Mutating a minibinder against a bacterial TOBE domain-containing protein

The target surface covered by the binder was a patch of β-strands and their adjoining loops on a bacterial TOBE domain-containing protein, with hydrophobic side chains lying among polar and charged ones. All structures and binding outcomes here came from computational prediction, and none was measured in an experiment.

Target sequence: MKVSTRNQLKGTISAVYEGAINSEIEISISESVKIVAVITNGAVKNLDLKVGSTAYALIKSSNVIIGIDFPKISARNIFAGRIISITEGVVNDEIELTLGNGITITAIITKTSVKNLELSVGKEAYAIVKASSVIVGVDD

Starting binder, 90 residues: MIKILELRKYKDGGFILFFKSEEVKAVGYLEVNFKDGKWILLLRFFIINDKGKSIKKKSLEIELSEKEYEDVKNNPKKWADILFKYVLNQ

The predicted pose of the binder on its target:
Amino acid sequence: MKVSTRNQLKGTISAVYEGAINSEIEISISESVKIVAVITNGAVKNLDLKVGSTAYALIKSSNVIIGIDFPKISARNIFAGRIISITEGVVNDEIELTLGNGITITAIITKTSVKNLELSVGKEAYAIVKASSVIVGVDD
Amino acid sequence: MIKILELRKYKDGGFILFFKSEEVKAVGYLEVNFKDGKWILLLRFFIINDKGKSIKKKSLEIELSEKEYEDVKNNPKKWADILFKYVLNQ
Repeated sequence: MKVSTRNQLKGTISAVYEGAINSEIEISISESVKIVAVITNGAVKNLDLKVGSTAYALIKSSNVIIGIDFPKISARNIFAGRIISITEGVVNDEIELTLGNGITITAIITKTSVKNLELSVGKEAYAIVKASSVIVGVDD
Repeated sequence: MIKILELRKYKDGGFILFFKSEEVKAVGYLEVNFKDGKWILLLRFFIINDKGKSIKKKSLEIELSEKEYEDVKNNPKKWADILFKYVLNQ
């Protein structure tokens, strides 16, 4: 599978909760990292998503929010990590966070936000992703 | 030489050791995972500039024997220091 999202996290579907229009999908990436996606029931059917299937959580780096403290917000995906890379761009910086277990998440953050939050390599931080922002992919 | 920032142990016997080097201005980690029946060591670090931003990435991945796994588990700083110097000179 070839996609343009910067974050492509392979895992196993551990739960599917069907709602009226949308389903909540839990994808186990590792023992300590589980990603929640909310997608349409049609997508679940079209991709044949079921417990035990291999799936990918696909997350655009622009949809990753970086926090310096554990937030009290409605986003379902909040991962504790450590900043291991800040790559300078023209308008934005690229932040790479390790979550452990060989898992990293990349975020695109404005230079102003990096400065205001005092982000630097080595600092503890949280990656925050809305469940509706997670794209689910499969192998064919 | 490196300074340890954090050692985090996993339930399966793996772990991750976060470190920095002020001498080279680098931040990185040594992580040991059990993957597909094998112990895999990943060393990864970034050379950083005066603003704390990454300018170069270096990494090494090796498979550990059972004996090597036991040694790195008990001596993670020693292994990180040795491998950091090795990879830095590549």

Each step mutated the binder and compared the result with the incumbent, the best design up to that point. The starting design, which could not be placed on the target with confidence, was the first incumbent.

Step 1. S54A scored below the incumbent. It removed the hydroxyl from a serine in a binder loop. Neither version had a dependable placement on the target, so no lost contact could be blamed, and serine stayed.

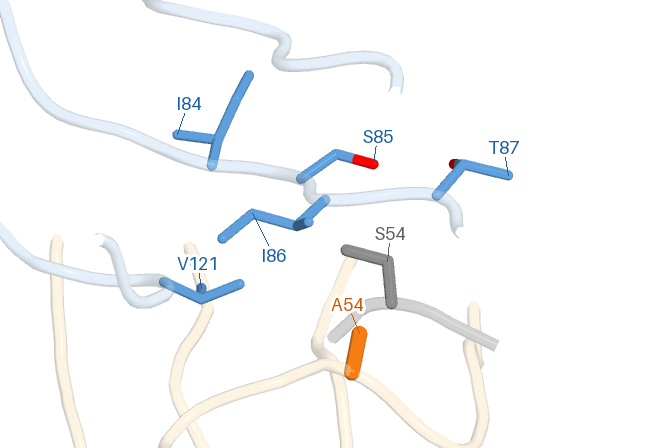
S54A near target I84, S85, I86, T87 and V121, with the old side chain gray, the new one orange and target residues blue. Here and below, any dashes link polar atoms that lie close in one sampled model; the text goes by what most predictions agree on, which may be fewer bonds.

Step 2. E31W was predicted to diminish binding. A large aromatic ring replaced an acidic group on the binder's third strand, but the complex remained uncertain and the mutation was dropped.

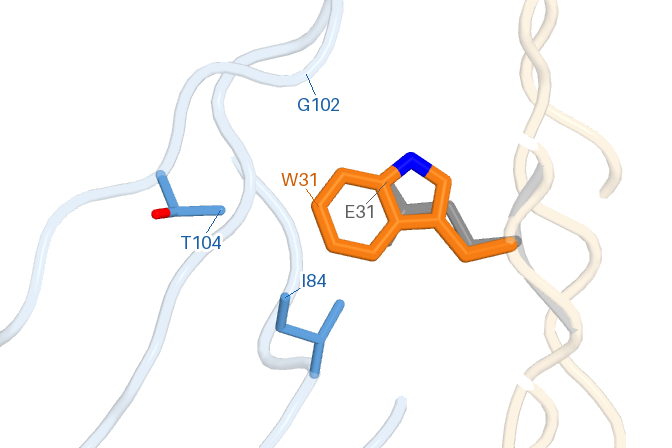
E31W near target I84, G102 and T104, with the old binder laid onto the new pose.

Step 3. With G52I, predicted binding was weaker. Isoleucine restricts a loop's backbone far more than glycine does, which may have mattered, though there was no reliable interface to check this against. Glycine was retained.

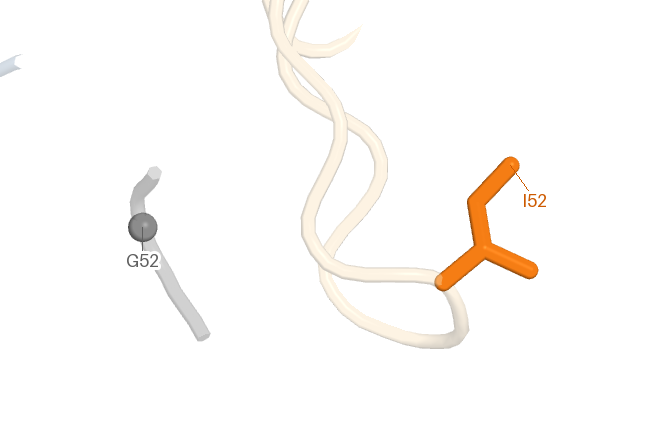
G52I, with the old binder laid onto the new pose and no target residue near enough to draw.

Step 4. I48V scored about level with the incumbent. Trimming one carbon from this fourth-strand side chain left the binder's position unresolved, and the incumbent kept its isoleucine.

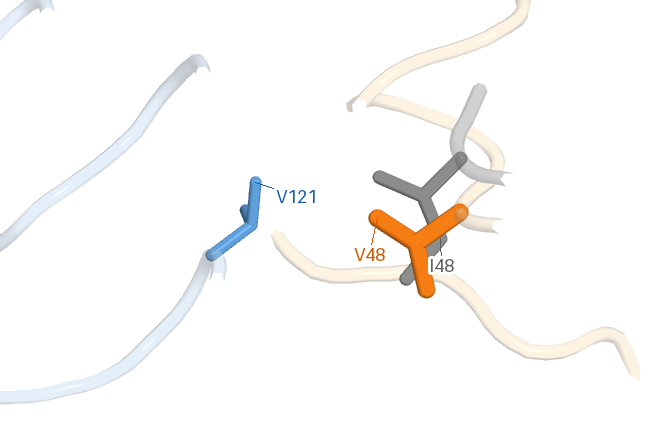
I48V beside target V121.

Step 5. Predicted binding weakened with E31L. Leucine offered a smaller hydrophobic group than tryptophan at this third-strand position, but it also produced no trustworthy docking and was discarded.

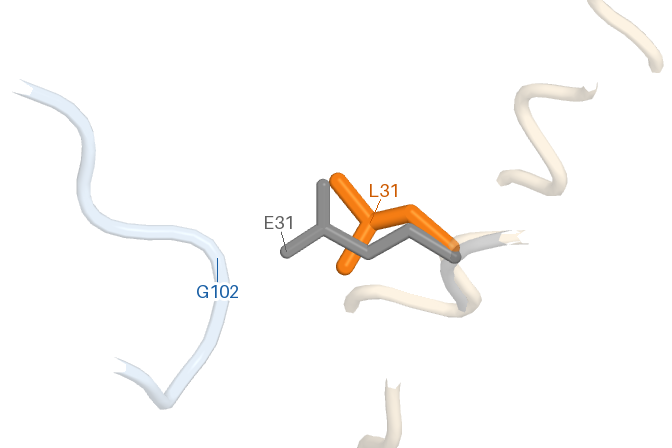
E31L near target G102, with the old binder laid onto the new pose.

Step 6. F18L scored below the incumbent. The binder's second strand stayed hydrophobic here but lost a flat aromatic ring. With both complexes uncertain, the cause could not be located, and phenylalanine remained.

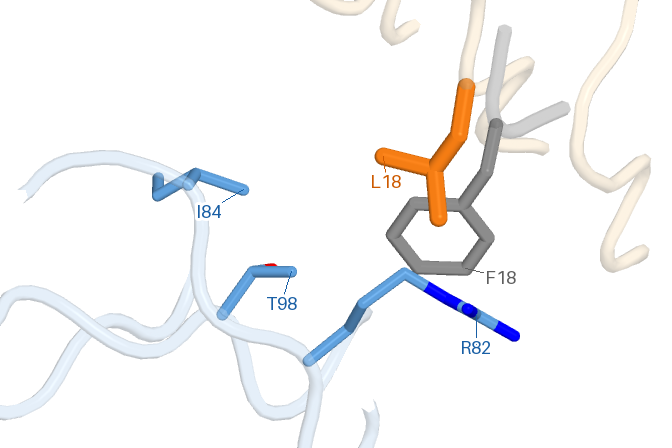
F18L with target R82, I84 and T98.

Step 7. S54L was predicted to diminish binding. A larger nonpolar side chain in this loop, like the small alanine before it, gave the binder no settled place on the target and was not kept.

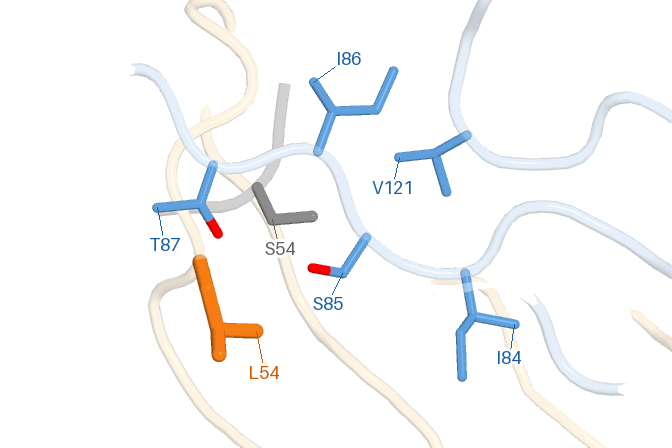
S54L with target residues I84 to T87 and V121.

Step 8. For F46L, predicted binding was weaker than the incumbent's. Exchanging a fourth-strand ring for a branched aliphatic chain yielded no credible interface to interpret, so the mutation was set aside.

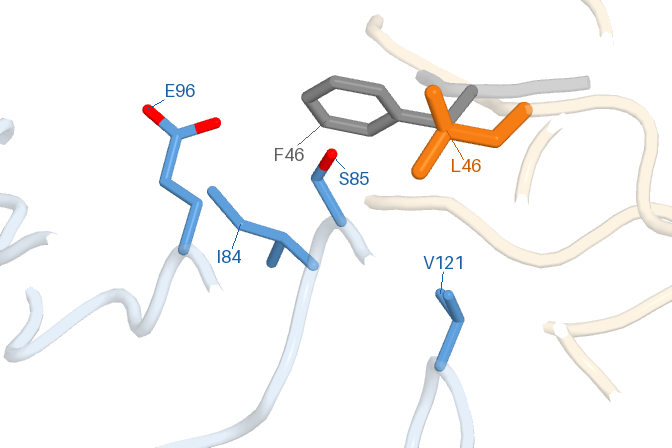
F46L with target I84, S85, E96 and V121.

Step 9. S54V scored below the incumbent, again without a dependable complex. Alanine, leucine and valine all lack serine's hydroxyl, which suggested a preference for polarity in this loop, although no contact could confirm it. Serine stayed.

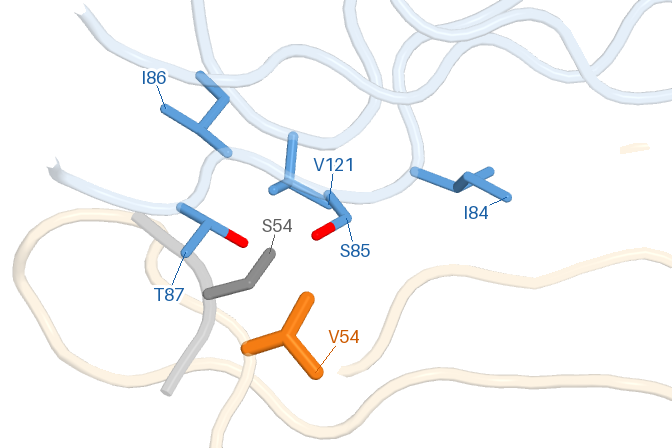
S54V alongside target I84, S85, I86, T87 and V121.

Step 10. E31N gave weaker predicted binding. Asparagine kept the third-strand position polar while shortening it and removing its charge. The placement was still doubtful, and glutamate was retained.

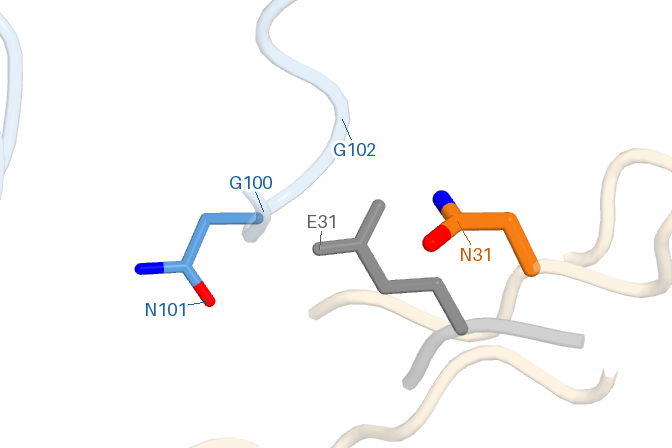
E31N with target G100, N101 and G102.

Step 11. L5N was predicted to diminish binding and was dropped. A polar amide in place of leucine may have destabilized the binder's first strand, but there was no convincing complex to support an explanation.

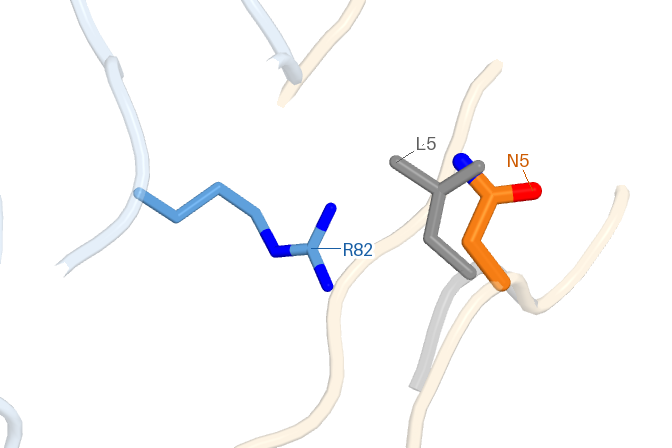
L5N near target R82.

Step 12. E31K scored below the incumbent. Reversing the charge left the docking unresolved. Glutamate had now outscored aromatic, aliphatic, neutral polar and basic replacements, and it remained in place.

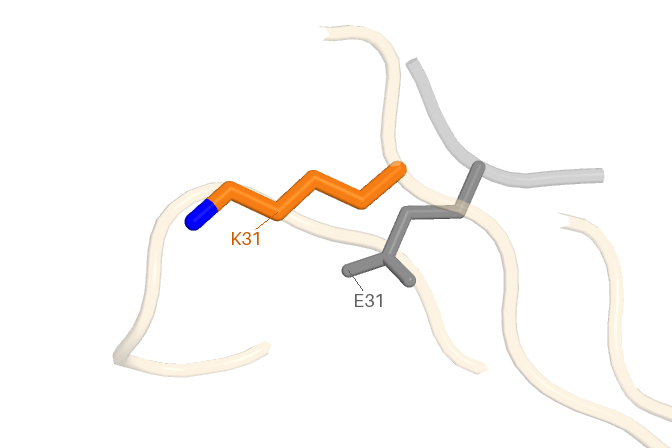
E31K, with the old binder laid onto the new pose and no target residue within drawing range.

Step 13. Predicted binding fell with Y29W. Enlarging this third-strand aromatic and removing its hydroxyl did not establish a clear position on the target. The reason for the loss was unknown, and tyrosine stayed.

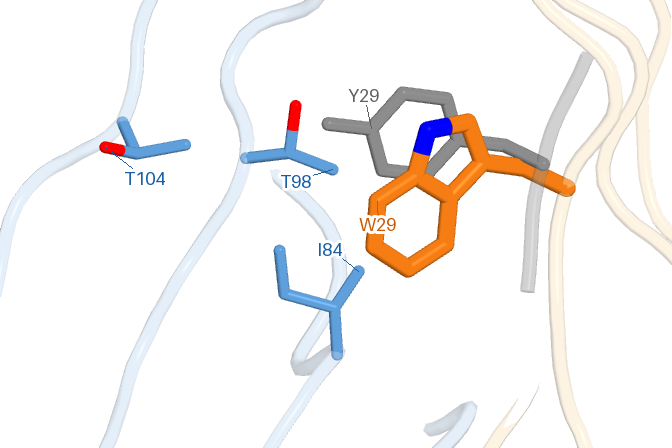
Y29W with target I84, T98 and T104.

Step 14. V27W was predicted to boost binding and became the incumbent. With valine at this third-strand position, the binder had no reliable placement. With tryptophan, an interface emerged in which the ring lay against target I84, V121 and G122. A broad indole can span neighbouring hydrophobic side chains and sit close to a glycine, which has no side chain in the way. It probably supplied an anchor that the short valine could not.

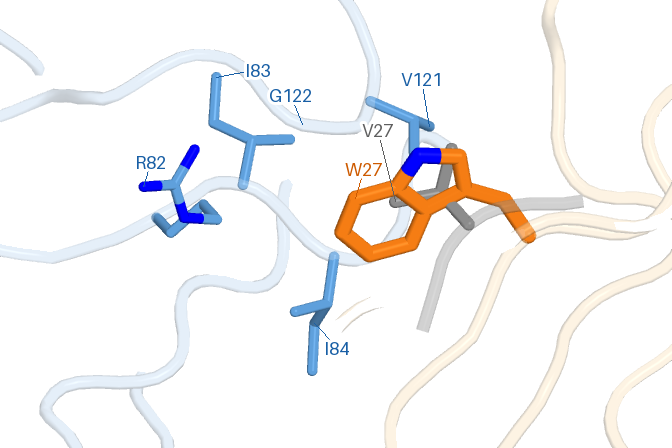
V27W with target R82, I83, I84, V121 and G122.

Step 15. R8K scored far above the incumbent and was carried forward alongside W27. On the binder's first strand, the arginine had formed a salt bridge with target E124 while sitting close to the like charge of target R82. Lysine did both as well, so the contacts did not explain the size of the gain. Its smaller charged group may have been easier to accommodate beside R82.

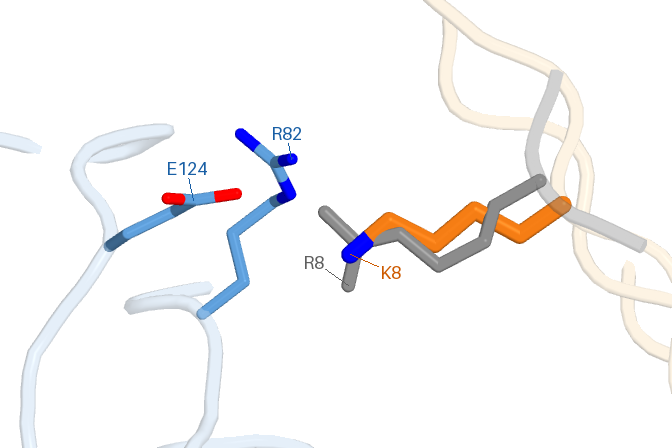
R8K with target R82 and E124.

Step 16. With F46V, predicted binding was much stronger, and the mutation joined K8 and W27 in the incumbent. The fourth-strand phenylalanine had rested on target I84 and S85, whereas valine touched target V121. Other contacts appeared too: binder G52 made a backbone-to-backbone hydrogen bond with target V121, binder K53 a salt bridge with target E88, and binder K57 a hydrogen bond with target T87.

A compact, β-branched residue suits a strand and may have let the neighbouring loop settle against the target. Leucine, also smaller than phenylalanine, had scored worse in step 8, but that design lacked W27 and K8. The difference could therefore have reflected side-chain shape, the surrounding design, or both.

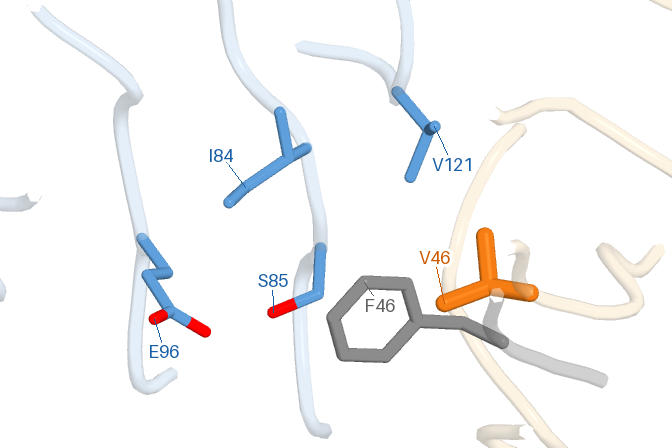
F46V with target I84, S85, E96 and V121.

Step 17. Y10H was predicted to diminish binding. The first-strand tyrosine had covered target G100 and N101 and hydrogen-bonded to the N101 backbone, while histidine kept only the packing against N101. Binder E31 gained a contact with N101, but the hydrogen bond from binder N33 to the target G102 backbone disappeared, as did the G52–V121 and K53–E88 links between binder and target. The shorter histidine probably lacked the reach to hold this target loop, so tyrosine was kept.

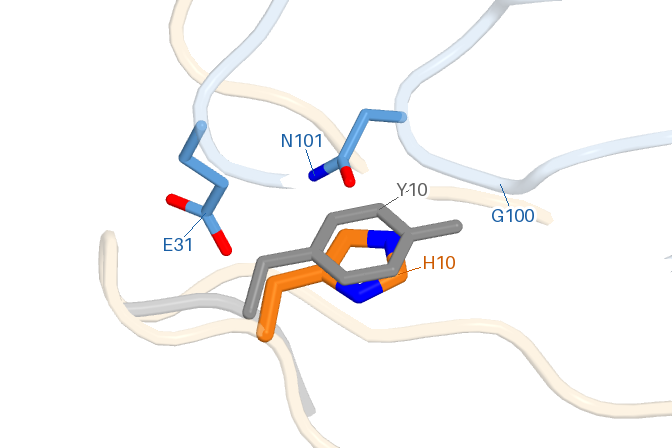
Y10H with target E31, G100 and N101.

Step 18. E6D left predicted binding essentially unchanged. Both acids at this first-strand position formed a salt bridge with target R82 and lay near the like charge of target E124. With aspartate, binder V46 and G52 lost their contacts with target V121, and binder K53 lost its bridge to target E88. The level result suggested that either chain length would serve and that those contacts alone did not account for the gain in step 16. The incumbent kept glutamate.

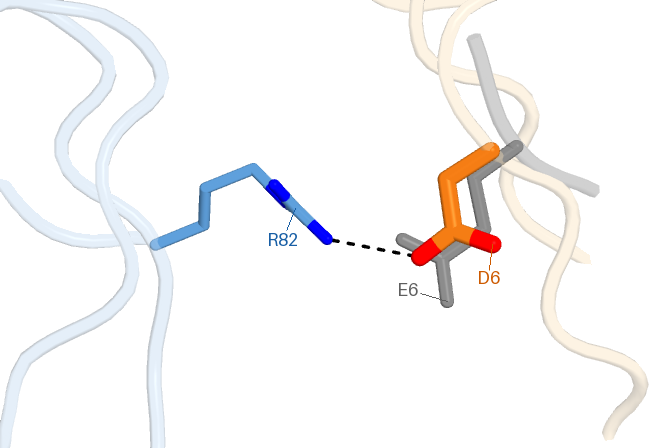
E6D beside target R82.

The best design overall came from step 16 and carried R8K/V27W/F46V. It scored far above the starting design, and its interface was predicted with confidence.

Final binder: MIKILELKKYKDGGFILFFKSEEVKAWGYLEVNFKDGKWILLLRFVIINDKGKSIKKKSLEIELSEKEYEDVKNNPKKWADILFKYVLNQ

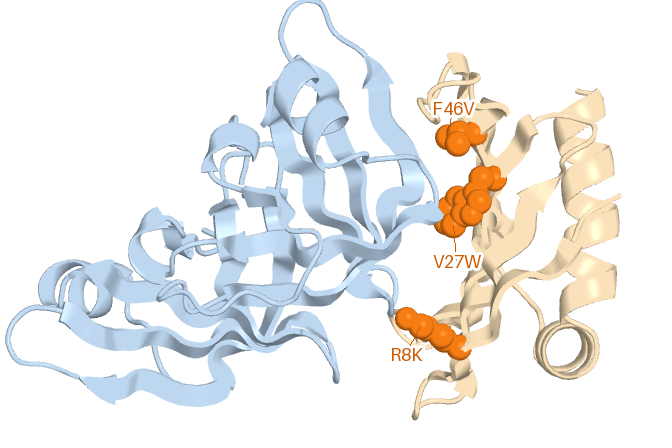
The whole final complex, with the target pale blue, the binder pale orange and side chains that differ from the start shown as orange spheres.

For this target, the predictions favored covering the hydrophobic patch around I84 and V121 with a large aromatic at binder position 27 and a compact valine at 46. In the final complex, binder W27 lay over target R82, I84, V121 and G122. Around it, binder F18 met target R82 and T98, Y29 met I84, and V46 and I48 met V121.

At the edges, the predictions favored side chains able to hydrogen-bond to the target's backbone. Binder Y10, E31 and N33 did so along the target loop at N101 and G102, and binder S54 bonded to target I86. Charges were paired, with binder E6 against target R82, R44 against E96, and K53 against E88 and D93. Aspartate served about as well at position 6. Lysine was strongly preferred to arginine at 8, although it was not among the final interface contacts.

Once an interface had formed, the choices to avoid were phenylalanine at binder position 46, arginine at 8 and histidine at 10. The predictions also disfavored nonpolar residues at 54, every replacement tried for E31, and L5N, F18L, Y29W, F46L and G52I. Those cautions were less secure, because they came from designs that could not be reliably placed on the target.